# Redesigning a minibinder against a bacterial adhesin

A phenylalanine on a loop, with a tyrosine nearby, gave this site on an adhesin from Pseudomonadota its most distinctive feature. The site also included a lysine-rich helical stretch, a strand, and a helical patch bearing a proline and a glutamine.

Target sequence: MMAGILIPGKKIPDVGAVIVSDSVAFSAKQLDKKFKHAIDFDIVTTKKNPETLKQYETAIKSHLDDAATTENGTYGFVKDSKVFFNSNTNNAVVIDKSGEFITGFKVIPGTPQYDNYMKNGILR

Starting minibinder, 68 residues: QRYEREYRRFKLFKEAYYMRYGVNLSDEAIRRKMAEAFRAYGEDNGLSDEELARLNEEQVLEVLHFDF

This is the structural model for those sequences.
Amino acid sequence: MMAGILIPGKKIPDVGAVIVSDSVAFSAKQLDKKFKHAIDFDIVTTKKNPETLKQYETAIKSHLDDAATTENGTYGFVKDSKVFFNSNTNNAVVIDKSGEFITGFKVIPGTPQYDNYMKNGILR
Amino acid sequence: QRYEREYRRFKLFKEAYYMRYGVNLSDEAIRRKMAEAFRAYGEDNGLSDEELARLNEEQVLEVLHFDF
Repeated sequence: MMAGILIPGKKIPDVGAVIVSDSVAFSAKQLDKKFKHAIDFDIVTTKKNPETLKQYETAIKSHLDDAATTENGTYGFVKDSKVFFNSNTNNAVVIDKSGEFITGFKVIPGTPQYDNYMKNGILR
Repeated sequence: QRYEREYRRFKLFKEAYYMRYGVNLSDEAIRRKMAEAFRAYGEDNGLSDEELARLNEEQVLEVLHFDF
């Protein structure tokens, strides 16, 4: 068993950390449906085309890979889903149990949704 | 039974909007959002109005999510 061996004098970087965005499937259809939230990820255009859909996907991947982003709770509209929340932006990204991107949006502090998520771990 | 189901769906949409945005829309506005969401979901999944009426609770949650 080779697990857990550290090389003396040299730390293995966090190479054991899975890059979350690499494990997520992004369908063009789902990105198109959820592009209305792209402004929450600083995509400031309303024009929807292949370029801006790619910008949204890239922003979602950056969110998933951000060091401040944590997996916490589930999205109440999708059974067994995972929520990846960033407390610096209040953005949430939802991935279903199959690893498919579902949605991404800003959870608005002061709303009942935000309070429920913080209190109970259910984004709804 | 049909009336109860439709009322329950209305309450779910109204509650979901309030949860999401912290504001209450009028009943009329909620019903317009429901109609739009069910139509869009039906078009996306090739469902008739009759099939939409018979969606189970999990599928109705997907309709709610479709709008958000």

All structures were computed, and the effect of each replacement was inferred from a predicted complex rather than measured.

At the start, the binder's first helix presented Tyr18, Met19 and Arg20 to the target around Phe105, Pro112 and Gln113. Its second helix placed Asp44 beside the lysines, while its fourth helix and tail ran between those lysines and the target's aromatic pair, Tyr75 and Phe77. Each round began from the best design so far.

## Round 1: D44E and R54L

D44E lengthened an acid that formed salt bridges with target Lys29 and Lys33, and R54L replaced a third-helix arginine with no lasting target contact. Predicted affinity was about the same, so the starting design stayed.

Glu44 kept both bridges and leaned against Lys29, while Leu54 remained unengaged. The flexible lysines could probably accommodate either length of acid.

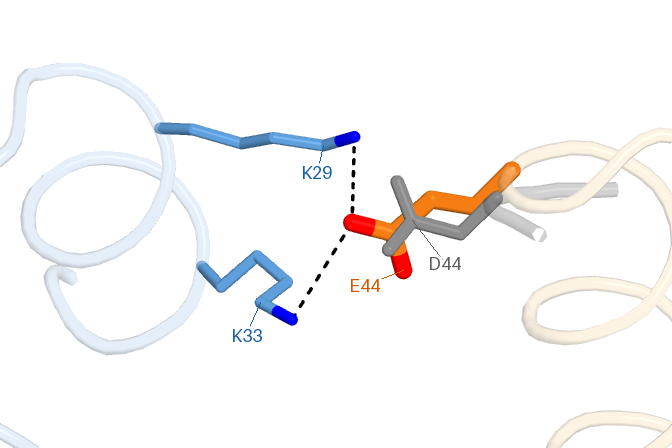
D44E beside target Lys29 and Lys33, with the old side chain in gray, the new one in orange and target residues in blue. These views use one predicted model apiece and draw its polar contacts as dashes; a bond that most other predictions lack is treated as absent in the text.

## Round 2: F66W and F68V

F66W enlarged a ring resting on target Lys33. F68V shrank the terminal residue, which touched target Phe77 and hydrogen-bonded through its backbone to His37. The calculation showed no preference, and neither replacement was kept.

Both new residues preserved those contacts. Trp66 added a backbone hydrogen bond to target Lys34, and binder Asp67 paired with target Lys36. Losses may have offset these gains, as binder Met19 and Asp44 parted from target Asn116 and Lys33, respectively.

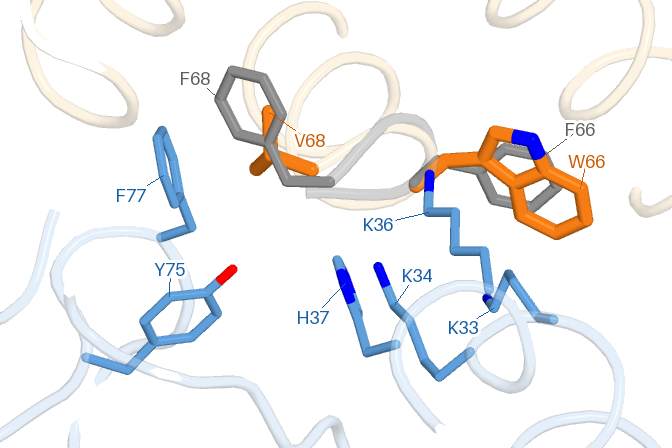
F66W and F68V among target Lys33, Lys34, Lys36, His37, Tyr75 and Phe77.

## Round 3: D44E

The acid bridging target Lys29 and Lys33 was lengthened again, this time alone. D44E left predicted affinity essentially unchanged and was set aside.

Glu44 lay against Lys29 and paired only with that lysine, suggesting that the exact arrangement of these salt bridges mattered little.

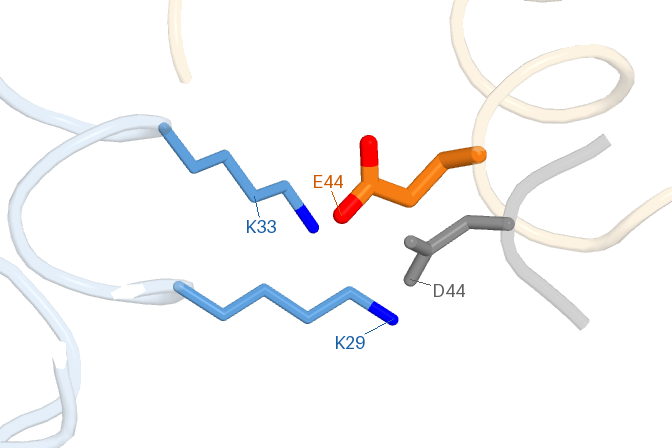
D44E with target Lys29 and Lys33.

## Round 4: E58S

E58S put a small, neutral side chain in place of a fourth-helix glutamate that had no regular partner on the target. The calculation rated the two designs alike, and Glu58 stayed.

Serine found no partner either, which probably explained the indifference.

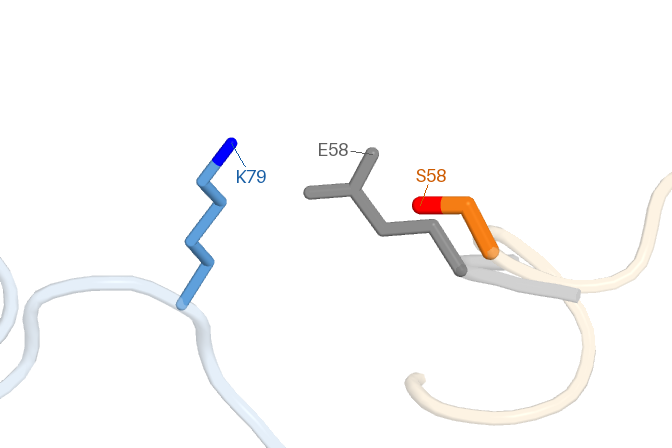
E58S near target Lys79.

## Round 5: F66L

F66L exchanged the fourth-helix ring lying against target Lys33 for a smaller, branched side chain. The replacement was favored by the calculation and gave the new best design so far.

Leu66 still touched Lys33, and its backbone now hydrogen-bonded to target Lys34 and Lys36. Elsewhere, binder Tyr21 met target Ile108, and binder Asp44 lost its bridge to Lys29. Leucine may have let the backbone settle closer while still covering the hydrocarbon stem of Lys33.

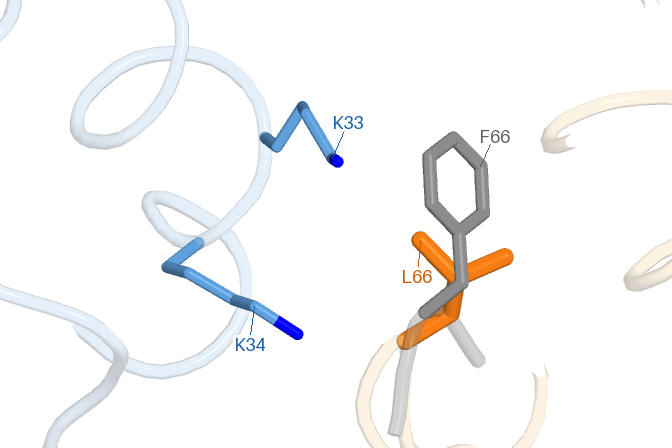
F66L beside target Lys33 and Lys34.

## Round 6: A16L and D44E

A16L enlarged a first-helix alanine that only grazed target Phe77. D44E altered the acid that now touched target Lys29 and paired with Lys33. Predicted affinity was lower, and both were dropped.

Leu16 reached Phe77, but binder Leu64 lost its place on that ring, and Glu44 disengaged. Binder Arg20 gained a hydrogen bond to target Gln113. The two leucines may have competed for Phe77, although the loss at position 44 could also have contributed.

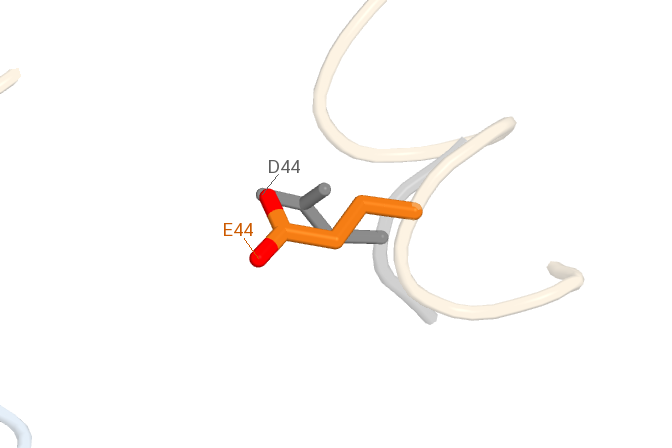
D44E, with the old binder laid onto the new pose and no target residue close enough to draw.

## Round 7: H65D and L66F

H65D replaced a histidine that touched target Tyr75 and Val78 and made a backbone hydrogen bond to Lys34. L66F restored phenylalanine where leucine had contacted target Lys33, Lys34 and Lys36. The calculation favored the pair, which was carried forward.

Asp65 kept the backbone bond and the contact with Tyr75, adding a salt bridge to Lys34 and a hydrogen bond to Tyr75. Phe66 retained only the backbone bond to Lys36. This design differed from the start by H65D alone, so its advantage over the start belonged to aspartate, probably because a carboxylate could satisfy both a lysine's charge and a tyrosine's hydroxyl.

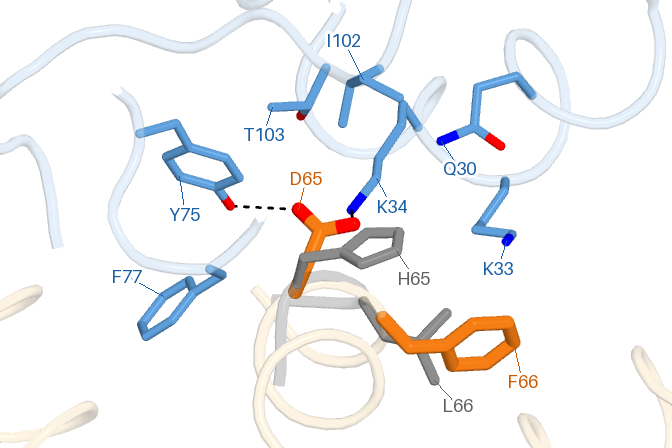
H65D and L66F amid target residues including Lys33, Lys34, Tyr75 and Phe77.

## Round 8: D44A and F68H

D44A removed the acid paired with target Lys29 and Lys33, while F68H changed a terminal residue that by now had no stable contact. Computed affinity hardly moved, and neither was adopted.

Ala44 lost hold of the target. His68 lay against target Phe77 and Phe105 and hydrogen-bonded to Gln113 and, through its backbone, His37. Binder Glu15 also paired with target Arg124. Gains and losses may have cancelled, or both may have been minor.

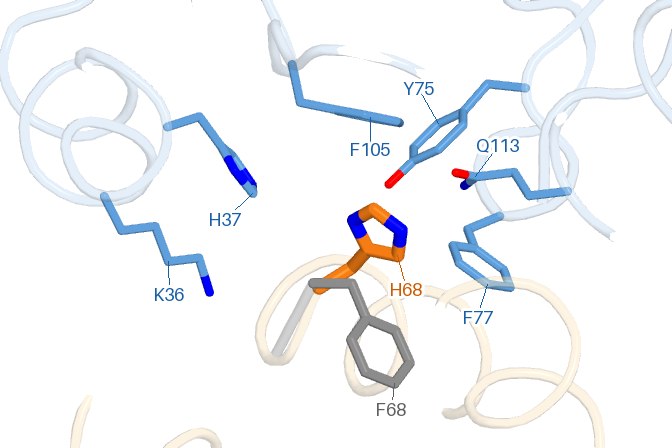
F68H with target Lys36, His37, Tyr75, Phe77, Phe105 and Gln113.

## Round 9: D44E and E58Y

D44E extended the aspartate that bridged target Lys29 and Lys33 and made a backbone hydrogen bond to Lys29. E58Y replaced a glutamate now touching target Lys79. The calculation disfavored this combination, so it was discarded.

Glu44 kept both bridges but lost the backbone bond, and Tyr58 still touched Lys79. Losing that bond, or a negative charge near Lys79, could have been responsible.

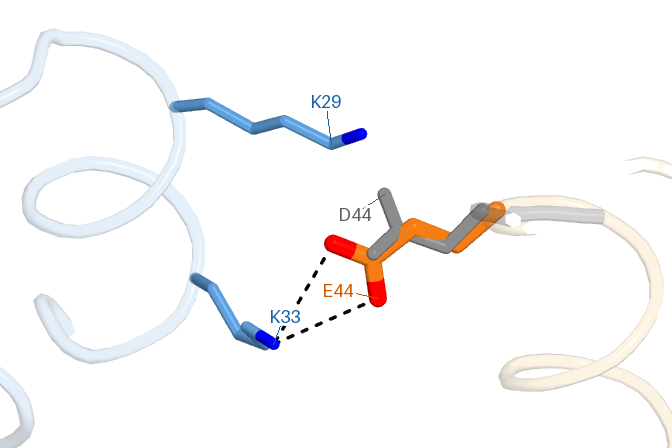
D44E next to target Lys29 and Lys33.

## Round 10: R20H and L61W

R20H shortened an arginine that lay on target Phe105 and hydrogen-bonded to the backbone of Lys106. L61W enlarged a leucine touching target Phe77. Predicted affinity was far lower, and the pair was rejected.

His20 contacted Phe105 and target Gln113 but no longer bonded to Lys106, while Trp61 stayed on Phe77. Binder Met19 and Asp44 also lost contacts. Histidine's shorter reach, tryptophan's bulk, or both may have shifted the binder.

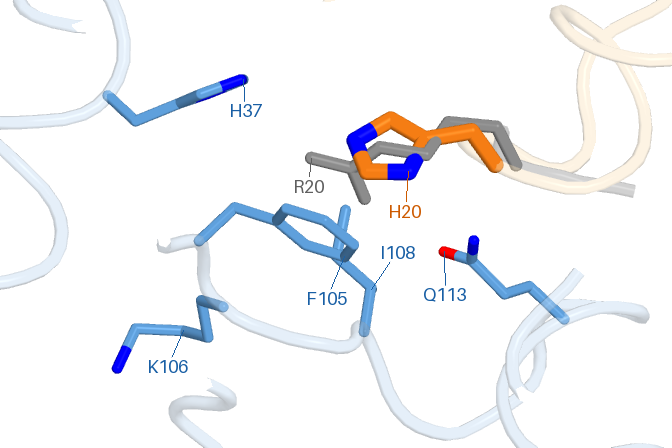
R20H among target His37, Phe105, Lys106, Ile108 and Gln113.

## Round 11: E58Q and F66E

E58Q neutralized the glutamate beside target Lys79, and F66E put an acid where phenylalanine made only a backbone hydrogen bond to target Lys36. The prediction was level with the best design so far, which was retained.

Gln58 hydrogen-bonded to the backbone of target Phe77. Glu66 kept the Lys36 bond and formed a salt bridge with target Lys33, while binder Phe68 returned to Phe77. The new polar contacts perhaps only repaid the cost of shedding water.

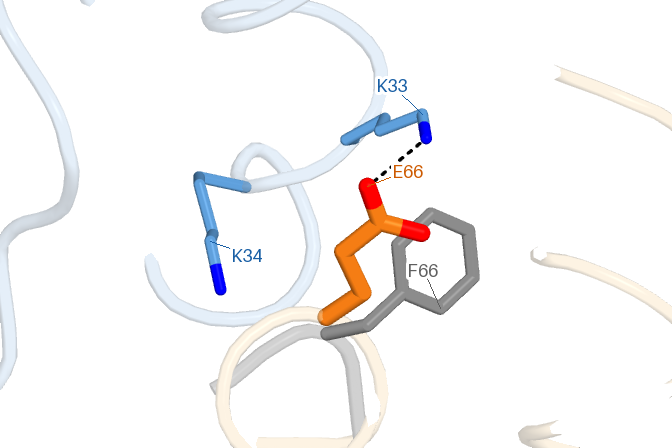
F66E beside target Lys33 and Lys34.

## Round 12: G22M and F68D

G22M added a side chain to a loop glycine that brushed target Thr111 and Pro112. F68D made the unengaged terminal residue acidic. The pair was strongly disfavored by the calculation and was not kept.

The binder could no longer be placed reliably, so contacts offered no explanation. The loop may have needed glycine's small size and flexibility, or the tail may not have tolerated another charge.

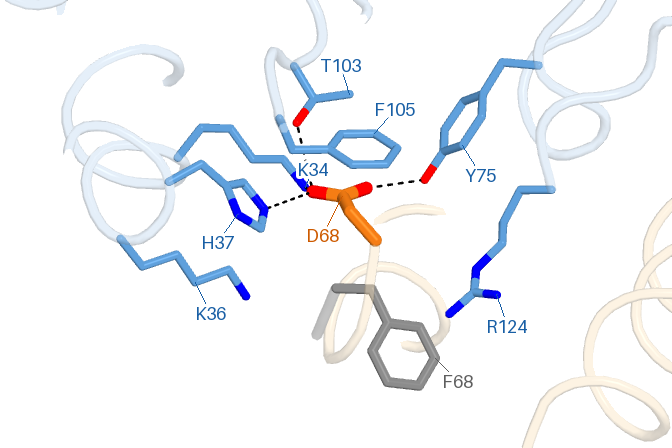
F68D with target residues including Lys34, Lys36, His37 and Arg124.

## Round 13: D49E and D67S

D49E lengthened a third-helix acid with no persistent target contact. D67S removed the charge from a residue whose backbone hydrogen-bonded to target Lys36. Predicted affinity was higher, and both entered the best design so far.

Glu49 remained unengaged and Ser67 kept the same bond, while binder Asp44 lost contacts with target Lys29. These changes did not explain the gain, and neither replacement could be credited alone.

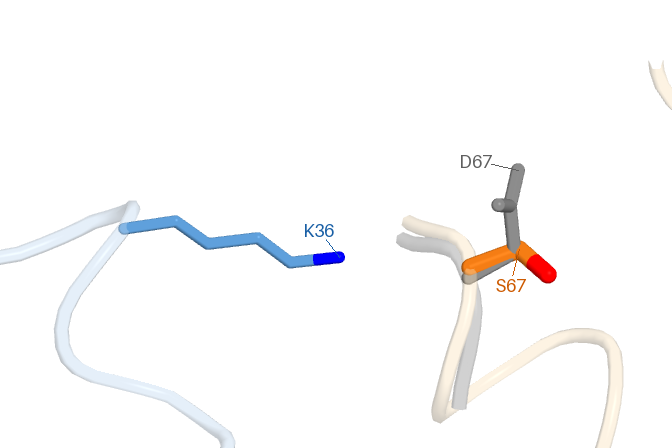
D67S beside target Lys36.

## Round 14: A16R and R20T

A16R put a long cation at the edge of target Phe77. R20T removed the arginine that contacted target Phe105 and hydrogen-bonded to Gln113 and the Lys106 backbone. Modelled affinity fell, so neither was carried forward.

Arg16 lay against Phe77, but Thr20 merely skimmed target Thr111 and Gln113. Binder Asp65 lost contact with Phe77, and binder Ser67 lost its bond to target Lys36. An arginine one helical turn away apparently could not stand in for Arg20, and may itself have crowded the fourth helix.

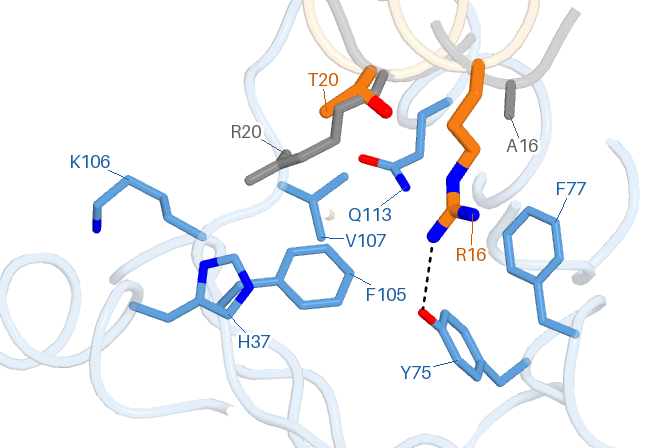
A16R and R20T near target residues including Phe77, Phe105, Lys106 and Gln113.

## Round 15: D65G

D65G deleted the side chain that paired with target Lys34, hydrogen-bonded to Tyr75 and rested against Tyr75 and Phe77. Predicted affinity dropped sharply, and Asp65 stayed.

Gly65 kept only the backbone bond to Lys34, and binder Met19, Arg20 and Phe66 lost contacts too. Aspartate therefore seemed to help position the wider interface, although glycine may also have loosened the helix.

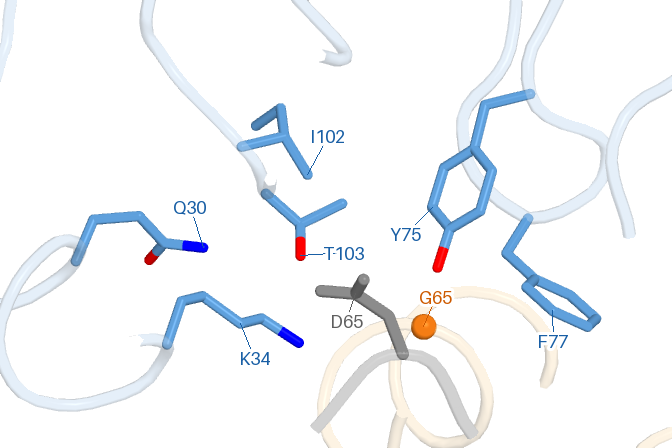
D65G among target Gln30, Lys34, Tyr75, Phe77, Ile102 and Thr103.

## Round 16: D44E

D44E was applied to a design in which Asp44 paired only with target Lys33. It made no appreciable difference to the calculation and was left out.

Glu44 touched Lys33 without a salt bridge and approached the like charge of target Asp32. That this carried no evident cost suggested a peripheral role for the position.

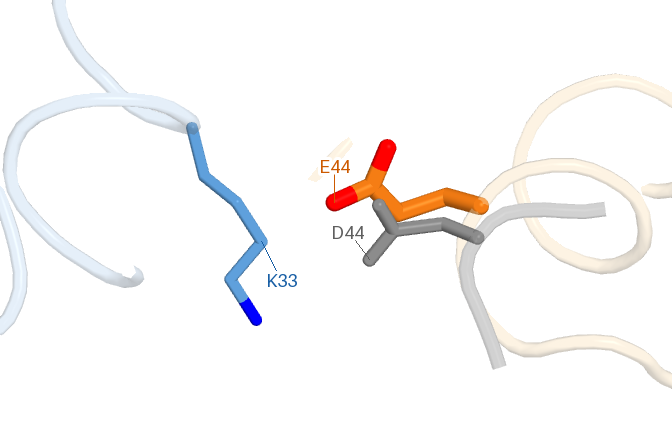
D44E beside target Lys33.

## Round 17: E4L and R8E

E4L made a loop residue near the binder's amino terminus hydrophobic, and R8E reversed a charge in the first helix. Neither original residue contacted the target consistently. The calculation favored the result, making it the best design so far.

Leu4 and Glu8 were equally unengaged, leaving the gain unexplained by contacts. An effect on the binder's own fold was possible, since an acid near the start of a helix can stabilize it, but the replacements were never separated.

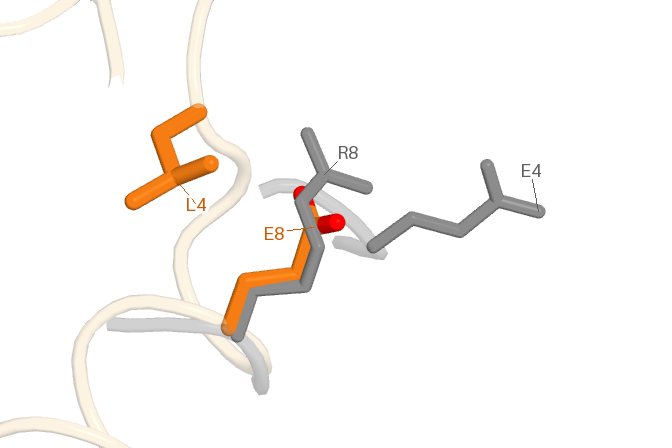
E4L and R8E, with the old binder laid onto the new pose and no target residue near enough to draw.

## Round 18: R31K and S67F

R31K swapped cations at a second-helix position with no settled target contact. S67F put a ring on the residue whose backbone bonded to target Lys36. Predicted affinity held about steady, and neither was kept.

Lys31 found no partner, and Phe67 preserved the backbone bond, which apparently needed no particular side chain. Binder Ala16 gained contact with target Phe77, while binder Arg20 lost its hydrogen bonds to target Lys106 and Gln113, a hint that those bonds were not indispensable.

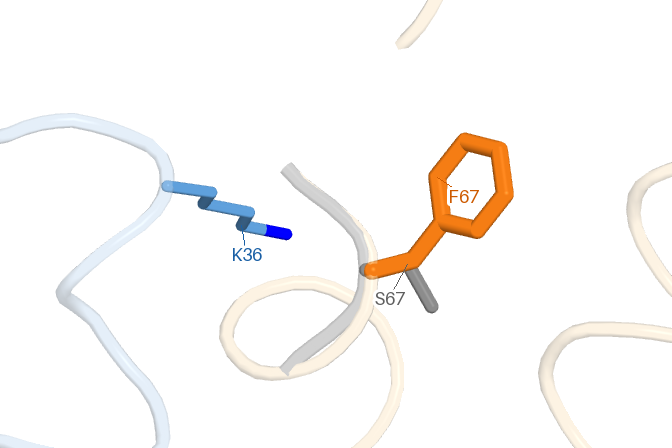
S67F beside target Lys36.

## Round 19: G42A

G42A added a methyl group to a second-helix glycine that had no lasting contact with the target. The calculation was indifferent, and Gly42 remained.

Ala42 did not engage the target either. Alanine generally suits helices better than glycine, but any such benefit seemed too small to register.

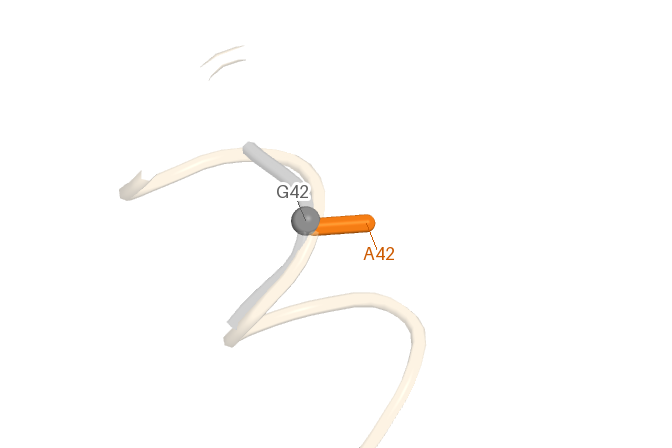
G42A, with no target residue close enough to draw.

## What the predictions favored

The best design overall came from round 17 and carried E4L, R8E, D49E, H65D and D67S. Its predicted affinity was far higher than that of the start, and its interface was modelled with confidence.

Final sequence: QRYLREYERFKLFKEAYYMRYGVNLSDEAIRRKMAEAFRAYGEDNGLSEEELARLNEEQVLEVLDFSF

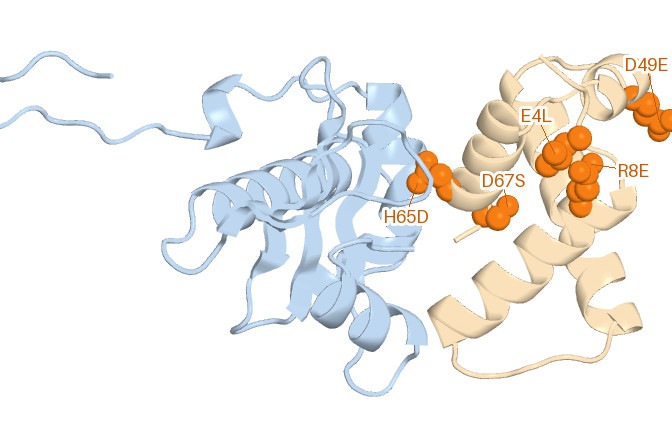
The final complex, with the target in pale blue, the binder in pale orange and the side chains that differ from the start as orange spheres.

Most clearly, the predictions favored aspartate at binder position 65, where a short acid engaged target Lys34 and Tyr75 together. Nearby, binder Leu61 and Leu64 gave target Phe77 hydrophobic cover. On the first helix, binder Tyr18 and Met19 covered target Pro112, binder Glu15 paired with target Arg124, and the long side chain of binder Arg20 spanned target Phe105, Lys106 and Gln113.

Binder positions 66 to 68 held target Lys36 and His37 through backbone hydrogen bonds and accepted varied side chains. Lengthening the acid at position 44 never brought a gain.

The predictions argued against glycine at position 65. They also disfavored designs that shortened Arg20, added bulk beside target Phe77 at positions 16 or 61, or combined G22M with F68D or D44E with E58Y, although each of those warnings rested on paired replacements.